# Substitutions in a nanobody against a cyanobacterial 4VR domain protein

The starting design was a nanobody (VHH) modelled against a largely helical surface of a 4-vinyl reductase (4VR) domain-containing protein from Cyanophyceae. Every structure and outcome here came from computation, not measurement.

Target sequence: MTTLQELLQDQILPGHCFSPAYYIRPDIHSGLLYSRGGYRLAAFPMPLLEAIYAGLRYETGQATRVILYNCGREWGEAFFRRIEDELSRYYQQPLQELPMGIFLDALSDLWATHGWGRLELDFSAADRGLVQAKIRNSGFALAARASLRPEELSARREPAGHLEAGMLAGLFSLLSERDLVCVQTTCESLGADLNRFLIGTAQRLHNCEEWVRKGFSHEEIWDRLAAGS

Starting nanobody, numbered sequentially rather than by an antibody scheme: QVQLQESGGGVVGPGGSLRLACAFSGRLNSSWVSAWFRQTPGEERDFVAAIDWSGVIKSYGDFVEGRFTITRDNAKNTVNLQMNFLKPEDTADYYCAALYLSLSEPRKLYWGQGTQVTVSS

The predicted pose of the binder on its target:
């Protein structure tokens, strides 16, 4: 039964298919790293990400924020397609026929398995066109903070999860088949205990970045959006 | 190929306002970022503002200090820059830019030909 046990290890039951021990598959002879679905991966230590962010900001200045959001959106769409492929093959049915809870649990597990922090989603207002996301221990926010020079740390303060916001926007736009945007409202790089995001249509969220810049709390922004639903 | 054409430049007194527009001849989508830059003779281009396809995610250069607003009108296929409380230091050639970022295709960067803004006392 050794072959069956090996197959069972490759066919993780629901809730296990994205655990680190079974999802990340290194090939030491080639130096390649794959997901169980056959997608090429790479592991990045945080100093490398910090250096990339510092270089990008040096070259693009204040435009970095919009560029990172756009890059994140492109990646979020690609990431959704990977998850769609891997989940549909694992469960042997189209993603549209899977319970949303299974997809959301898989997404949270994948976020953690990639070392991107712990993702938690709140769909309680989805019928009103709003989704909330929380991420704890974001490697991206910490890398963005570590890449700042001392004078930049003491100057203007703004959330740094632009790549993550783009990723969430791209991912949920494909999932919902609607054009969604994502605005970050709190950030670990600014001393918050977690990173918080709002996901919705451009019509709903068009004022949110201005409100964040004016110092509105997440709750104040949420109350304004809920009152306007 | 995307063609960019700026308009709306001109001469204005200090404290005045101008509205610049950038018209795109090609079809844009969520893979595109639009921006405004400015340049004075003999200097490198300064970042003024950028906006994503949705019109929600924006960034401004530090010198803007809340005086300028970038907006996007996808129905007209334009990106606009509302410039208020203009100072003589804002005198420059203003350039529209569009950046294409895709995982499956090479990055592309397109520039307009520029529109002159002059703030004179």
């Amino acid at each position: 039964m050794t072959t069956l046990q090996e197959l069972l290890q490759d066919q993780i039951l629901p809730g296990h298919c994205f655990s680190p021990a079974y999802y990340i598959r290194p090939d030491i002879h080639s130096g390649l790293l794959y997901s169980r679905g056959g997608y090429r991966l790479a592991a990045f230590p945080m100093p490398l990400l910090e250096a990339i962010y510092a270089g990008l900001r040096y070259e693009t200045g204040q435009a970095t924020r919009v560029i990172l959001y756009n890059c994140g959106r492109e990646w979020g769409e690609a990431f959704f397609r990977r998850i769609e492929d891997e989940l549909s093959r694992y469960y042997q049915q189209p993603l549209q026929e899977l319970p949303m809870g299974i997809f959301l649990d898989a997404l949270s597990d994948l976020w953690a398995t990639h070392g991107w922090g712990r993702l938690e989603l709140d769909f309680s207002a989805a019928d009103r066109g709003l989704v909330q996301a929380k991420i704890r221990n974001s490697g991206f926010a910490l890398a963005a903070r570590a890449s700042l020079r001392p004078e930049e740390l003491s100057a203007r303060r703004e959330p740094a999860g632009h790549l993550e916001a783009g990723m969430l926007a791209g991912l949920f736009s494909l999932l919902s088949e609607r054009d969604l945007v994502c605005v970050q409202t709190t950030c670990e790089s600014l001393g918050a205990d977690l990173n918080r995001f709002l996901i919705g249509t451009a019509q709903r969220l068009h004022n949110c970045e201005e409100w964040v810049r004016k110092g509105f709390s997440h709750e104040e922004i949420w109350d304004r959006l809920a009152a306007g639903s | 190929q995307v063609q960019l054409q700026e308009s709306g430049g001109g001469v204005v007194g200090p404290g005045g306002s101008l509205r610049l527009a950038c018209a795109f001849s090609g079809r844009l989508n969520s893979s595109w970022v639009s921006a405004w830059f400015r340049q004075t003779p003999g200097e490198e281009r300064d970042f003024v503002a950028a906006i994503d396809w949705s019109g929600v995610i924006k960034s401004y250069g530090d010198f803007v200090e809340g005086r300028f607003t970038i907006t996007r009108d996808n129905a007209k296929n334009t990106v606009n820059l509302q410039m208020n409380f203009l100072k003589p230091e804002d005198t420059a050639d203003y350039y529209c830019a569009a950046l294409y970022l895709s995982l499956s295709e090479p990055r592309k960067l397109y520039w307009g030909q520029g529109t002159q803004v002059t703030v004179s006392s």

All three binding loops met the target's helical stretch from Gln62 to Trp75. In CDR1, Ser31 hydrogen-bonded to target Glu74, and Val33 rested on target Val66 and Asn70. CDR2 covered target Tyr69 and extended Val56 to a neighboring strand and helix, while CDR3 contributed Leu99, Leu101 and Leu103. Framework residues Phe47 and Asp62 met target Gln62.

## p.Ser102Tyr

Ser102 in CDR3, which only grazed target Glu74, became tyrosine. The variant underperformed in silico against its parent, the best design so far. The ring lay against Glu74, so fuller contact apparently did not repay the cost of accommodating it.

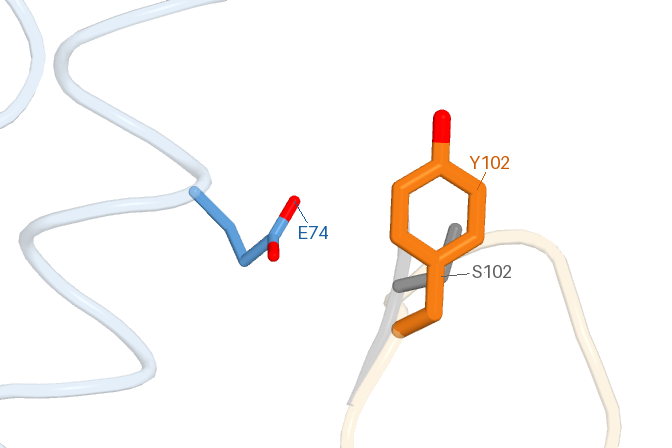
Close-up of p.Ser102Tyr near target Glu74, with the old side chain gray, the new one orange and the target blue. Only one of the repeated predictions is pictured each time, with dashes for its possible hydrogen bonds; the description keeps to bonds found in a majority of the models.

## p.Asp52Leu

Leucine replaced CDR2's Asp52, which leaned on target Tyr69. This was computed to be strongly unfavorable, and the nanobody could not be placed reliably. Leucine branches like aspartate but lacks its charge and polarity, which the loop may have needed.

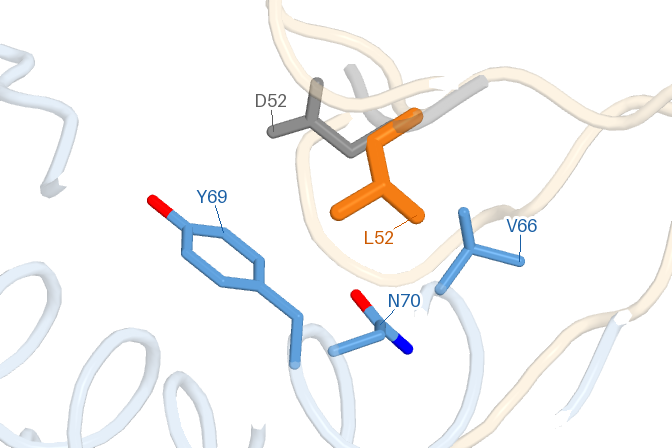
The p.Asp52Leu site with target Val66, Tyr69 and Asn70.

## p.Asp52Gly + p.Ile57Thr

Asp52 and Ile57, both against target Tyr69, became glycine and threonine. The pair underperformed badly in silico, leaving no trustworthy model of the complex. Smaller side chains may have uncovered the tyrosine or loosened CDR2, though neither substitution was tested alone.

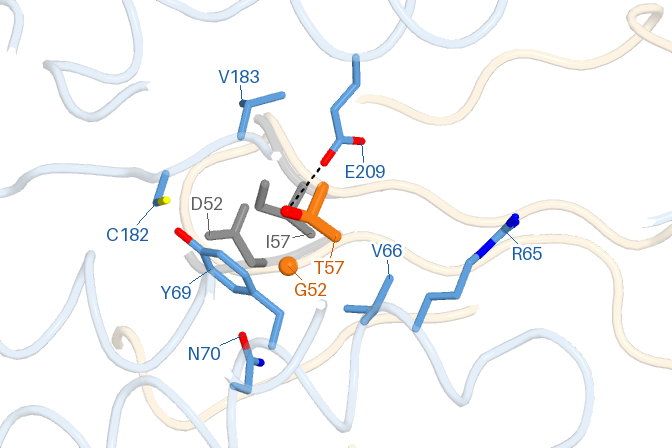
Substitutions p.Asp52Gly + p.Ile57Thr near target Arg65, Val66, Tyr69 and Asn70.

## p.Ser30Tyr + p.Leu101Tyr

Tyrosines replaced Ser30, whose backbone hydrogen-bonded to target Asn70, and Leu101, which touched the same residue. The result was computed to be highly unfavorable, with no dependable binding geometry. One or both rings may have crowded the helix.

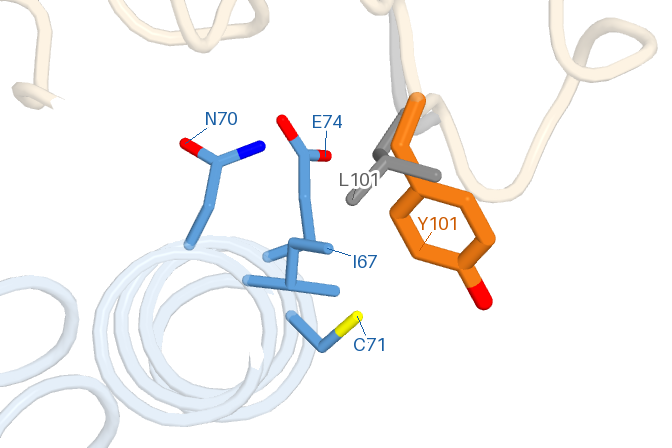
The p.Leu101Tyr substitution beside target Ile67, Asn70, Cys71 and Glu74.

## p.Val33Leu

Val33, seated on target Val66 and Asn70, was lengthened to leucine. The change was computed to be neutral and was not kept. Leucine preserved those contacts and reached target Ile67, but that reach brought no evident benefit.

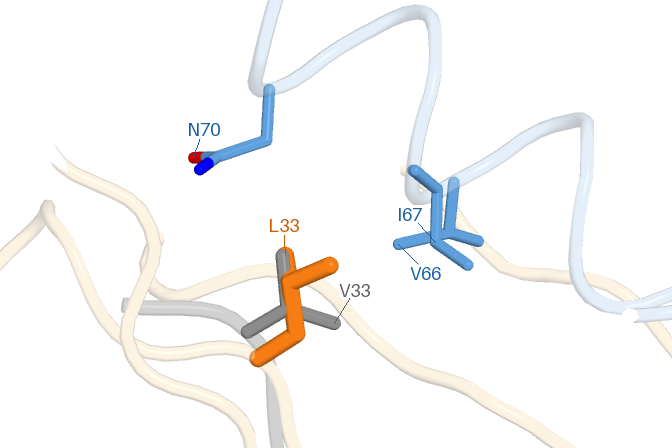
The p.Val33Leu site with target Val66, Ile67 and Asn70.

## p.Trp32Leu

CDR1's Trp32, which brushed target Asn70, became leucine. The variant roughly matched the parent in silico and was set aside. Leu32 had no lasting target contact, while the backbone of binder Ser31 gained a hydrogen bond to Asn70. The large ring therefore seemed dispensable.

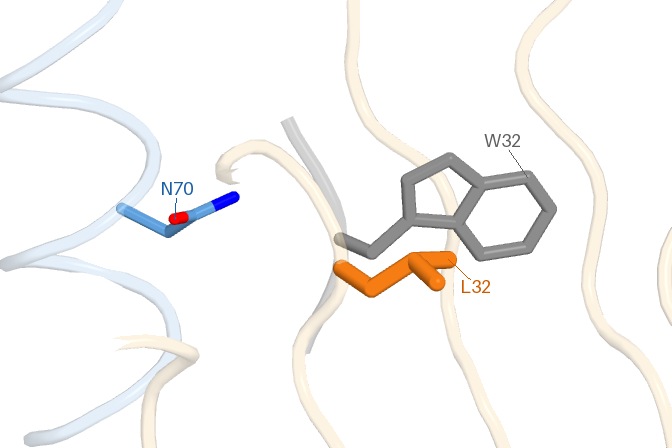
The p.Trp32Leu substitution and target Asn70.

## p.Ser102Val

Valine took the place of Ser102, at the fringe of target Glu74. It was computed to be unfavorable. Val102 settled against Glu74, and binder Leu101 shifted from target Asn70 to Ile67. As with tyrosine, a larger, greasier group may have suited this acidic neighbor poorly.

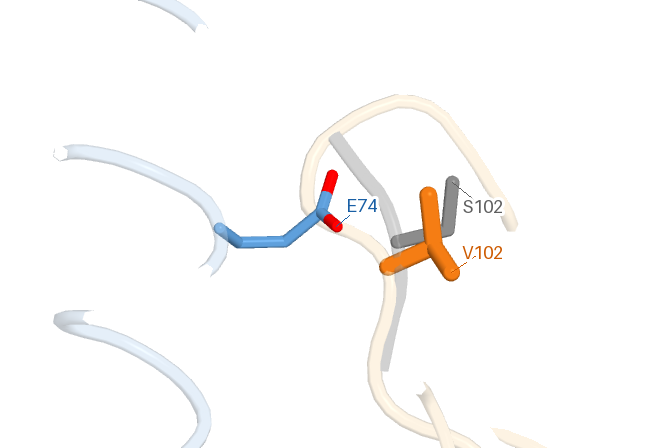
The p.Ser102Val site next to target Glu74.

## p.Val56Thr

Val56, nestled among target Val181, Ala202 and His206, became threonine. In silico, the variant underperformed by a wide margin, and its position on the target was uncertain. Threonine keeps valine's shape but swaps a methyl for a hydroxyl, which was probably costly to bury in this largely nonpolar patch.

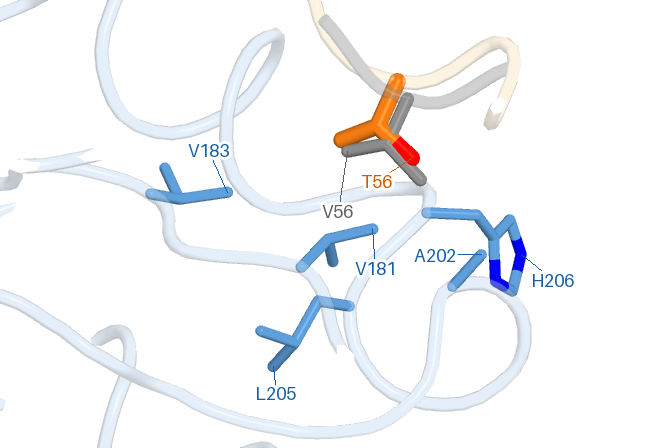
The p.Val56Thr site among target Val181, Val183, Ala202, Leu205 and His206.

## p.Leu99Asn + p.Leu103Trp

Leu99, on target Ile67, became asparagine, and Leu103, on target Glu74 and Trp75, became tryptophan. Together they were computed to be very unfavorable. Asn99 scarcely reached Ile67, and Trp103 kept Glu74 but lost Trp75. Despite contacts gained elsewhere, poorer hydrophobic packing at either position could explain the drop.

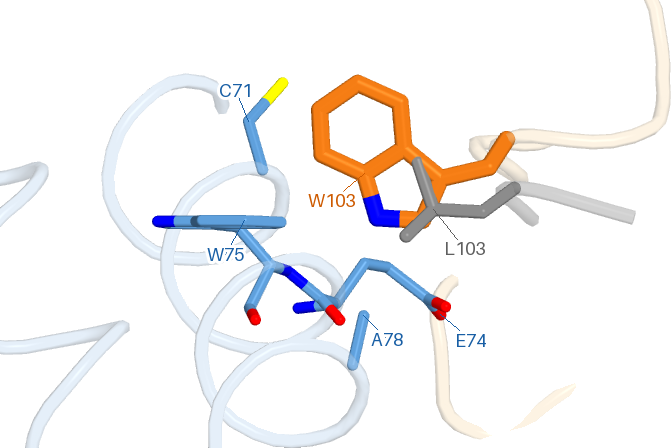
The p.Leu103Trp substitution with target Cys71, Glu74, Trp75 and Ala78.

## p.Val56Tyr

Tyrosine was substituted for Val56, the contact with target Val181, Ala202 and His206. The variant greatly underperformed in silico and yielded no credible arrangement. The ring was probably too large for the space between strand and helix.

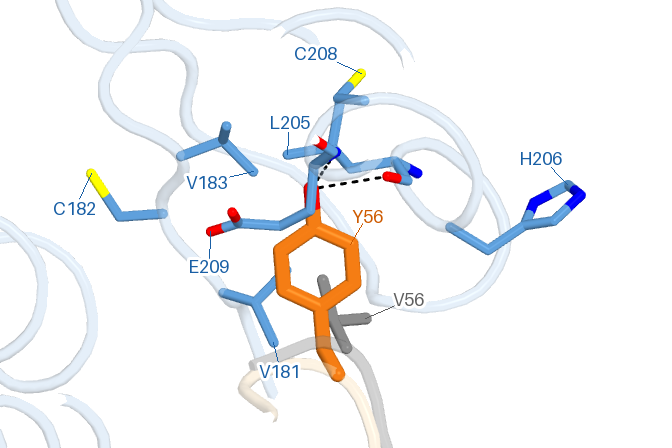
The p.Val56Tyr site near target Val181, Val183, Leu205, His206 and Glu209.

## p.Asp52Val + p.Val56Met

Asp52, beside target Tyr69, became valine, while Val56, on the target's Val181 patch, became methionine. The combination was computed to be strongly unfavorable, and its contacts could not be trusted. Lost polarity at 52 or excess length at 56 would each fit the earlier variants.

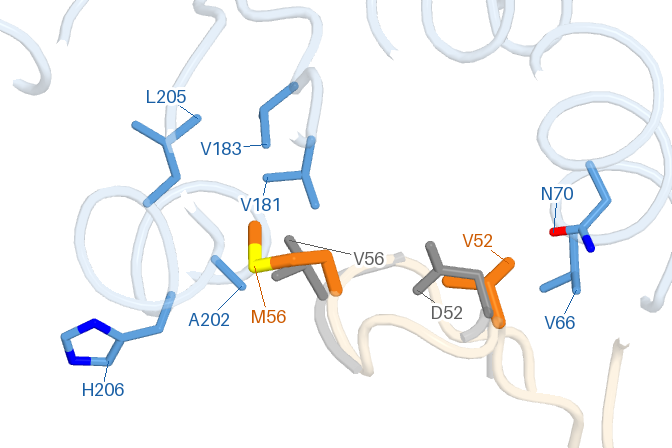
Substitutions p.Asp52Val + p.Val56Met with target Val66, Asn70, Val181, Ala202 and His206.

## p.Leu101Asn

Leu101, lying against target Asn70, was exchanged for asparagine. This variant underperformed severely in silico, with no reliable placement. A polar amide of similar size apparently could not replace leucine's nonpolar surface, whether against the helix or within CDR3.

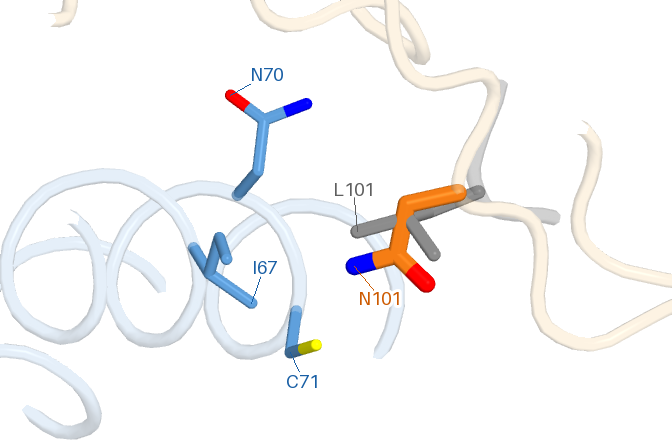
The p.Leu101Asn site with target Ile67, Asn70 and Cys71.

## p.Ser54Tyr + p.Ser102Leu

CDR2's Ser54, which skimmed target Val181 and Ala202, became tyrosine, and Ser102, near target Glu74, became leucine. The pair was computed to be unfavorable. Tyr54 hydrogen-bonded to target Arg73 and Asp179 and covered Val181, while Leu102 hardly met Glu74. Binder Leu101 again moved from target Asn70 to Ile67. Given the other results at 102, leucine may have been responsible, but tyrosine's own effect remained unknown.

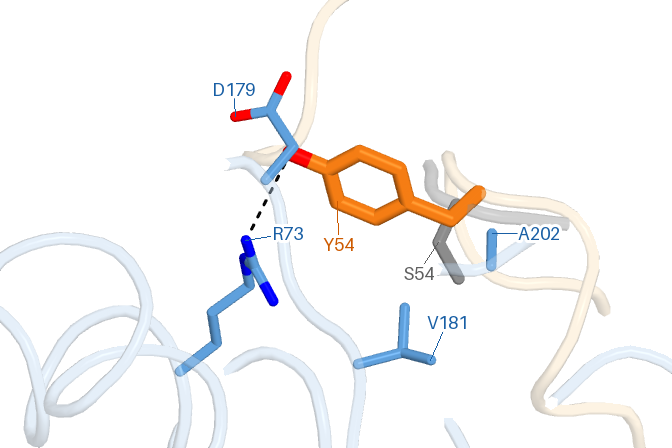
The p.Ser54Tyr substitution among target Arg73, Asp179, Val181 and Ala202.

## p.Ser54Asp

Aspartate replaced Ser54 at the edge of target Val181 and Ala202. It was computed to be highly unfavorable, and no convincing complex emerged. A charge may have been hard to accommodate beside these nonpolar residues.

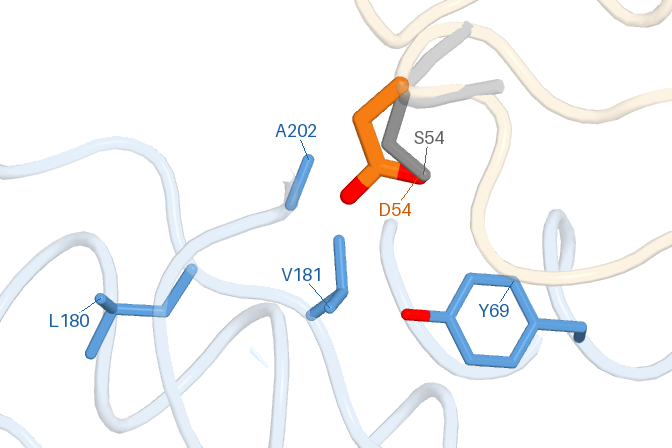
The p.Ser54Asp variant laid onto the parent's pose, with target Tyr69, Leu180, Val181 and Ala202.

## p.Trp32Tyr + p.Val33Ile

Trp32, in light contact with target Asn70, became tyrosine, and Val33, on target Val66 and Asn70, became isoleucine. The variant outperformed the starting design in silico and became the parent. Ile33 added target Ile67 to valine's contacts, Tyr32 made no persistent contact, and binder Leu101 left Asn70.

Leu33 had also reached Ile67 without benefit, so that contact was an insufficient explanation. Isoleucine's valine-like branching near the backbone may have helped, or tyrosine may have steadied CDR1; their contributions were not separated.

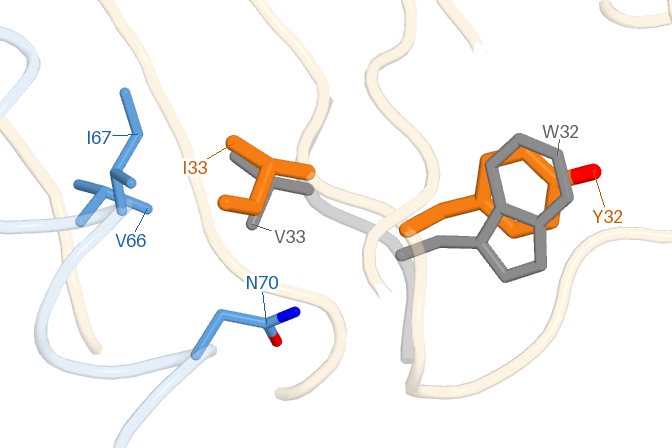
Substitutions p.Trp32Tyr + p.Val33Ile with target Val66, Ile67 and Asn70.

## p.Ser31Asp + p.Ser54Gly

In the new parent, Ser31 hydrogen-bonded to target Glu74 and, through its backbone, Asn70. It became aspartate, while Ser54, bordering target Val181 and Ala202, became glycine. The variant underperformed heavily in silico. Asp31 sat close to target Glu74 and Glu77, and Gly54 stayed peripheral. Repulsion between acids was a likely cause, although glycine's flexibility could have contributed.

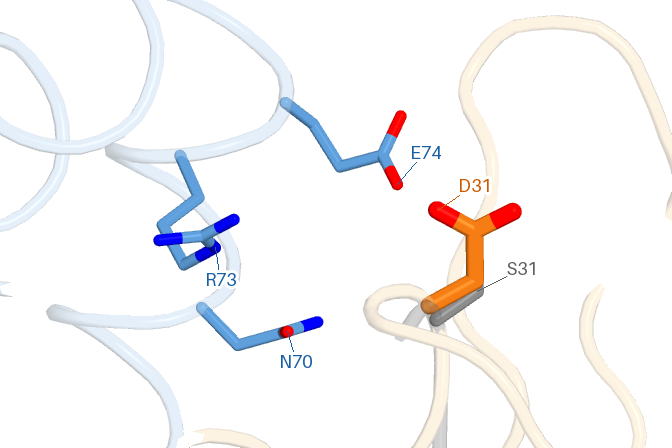
The p.Ser31Asp substitution beside target Asn70, Arg73 and Glu74.

## p.Arg107Pro

Arg107 in CDR3, which had no stable contact with the target, became proline. The substitution was computed to be favorable and was kept. Pro107 made no stable contact either, so contacts did not explain the gain. Proline restricts the backbone and may have held the loop in a useful shape.

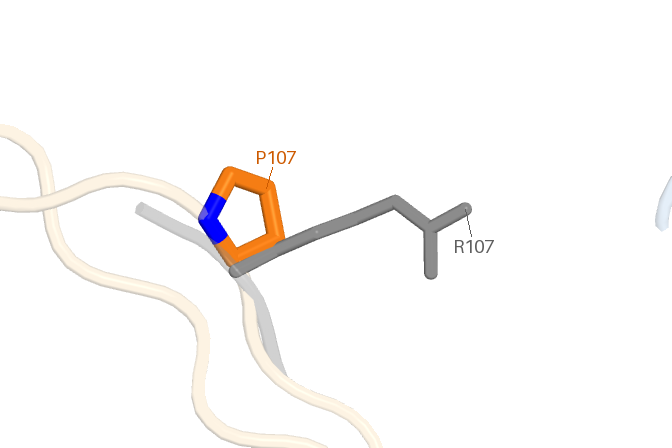
The p.Arg107Pro site, with no target residue near enough to draw.

## The resulting design

The best design carried p.Trp32Tyr + p.Val33Ile + p.Arg107Pro and far outperformed the start in silico. Its interface was predicted with moderate confidence.

Final sequence: QVQLQESGGGVVGPGGSLRLACAFSGRLNSSYISAWFRQTPGEERDFVAAIDWSGVIKSYGDFVEGRFTITRDNAKNTVNLQMNFLKPEDTADYYCAALYLSLSEPPKLYWGQGTQVTVSS

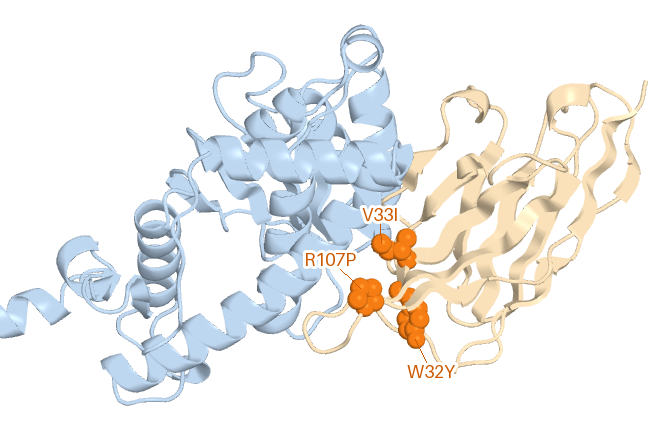
The whole final complex, with the target pale blue, the binder pale orange and the substituted side chains as orange spheres.

## What this target wants from a binder

The predictions favored compact hydrophobic side chains at two sites: binder Ile33 on target Val66, Ile67 and Asn70, and binder Val56 among target Val181, Ala202 and His206. Binder Phe47, Ala50, Ile57 and Leu103 supplied further packing. Hydrogen bonds joined binder Ser31 to target Glu74, binder Ser59 and Asp62 to target Gln62, and the backbone of binder Lys58 to target Arg65.

They also favored keeping the binder's Asp52, Leu101 and small Ser102, although none was a main contact in the final model. Pro107, and Tyr32 paired with Ile33, were likewise preferred without steadily touching the target.

In the binder, the predictions argued against polarity or bulk at 56, a polar amide at 101, larger residues at 102, and acids at 54 or, less certainly, 31. Extra contacts alone were a poor guide to predicted binding.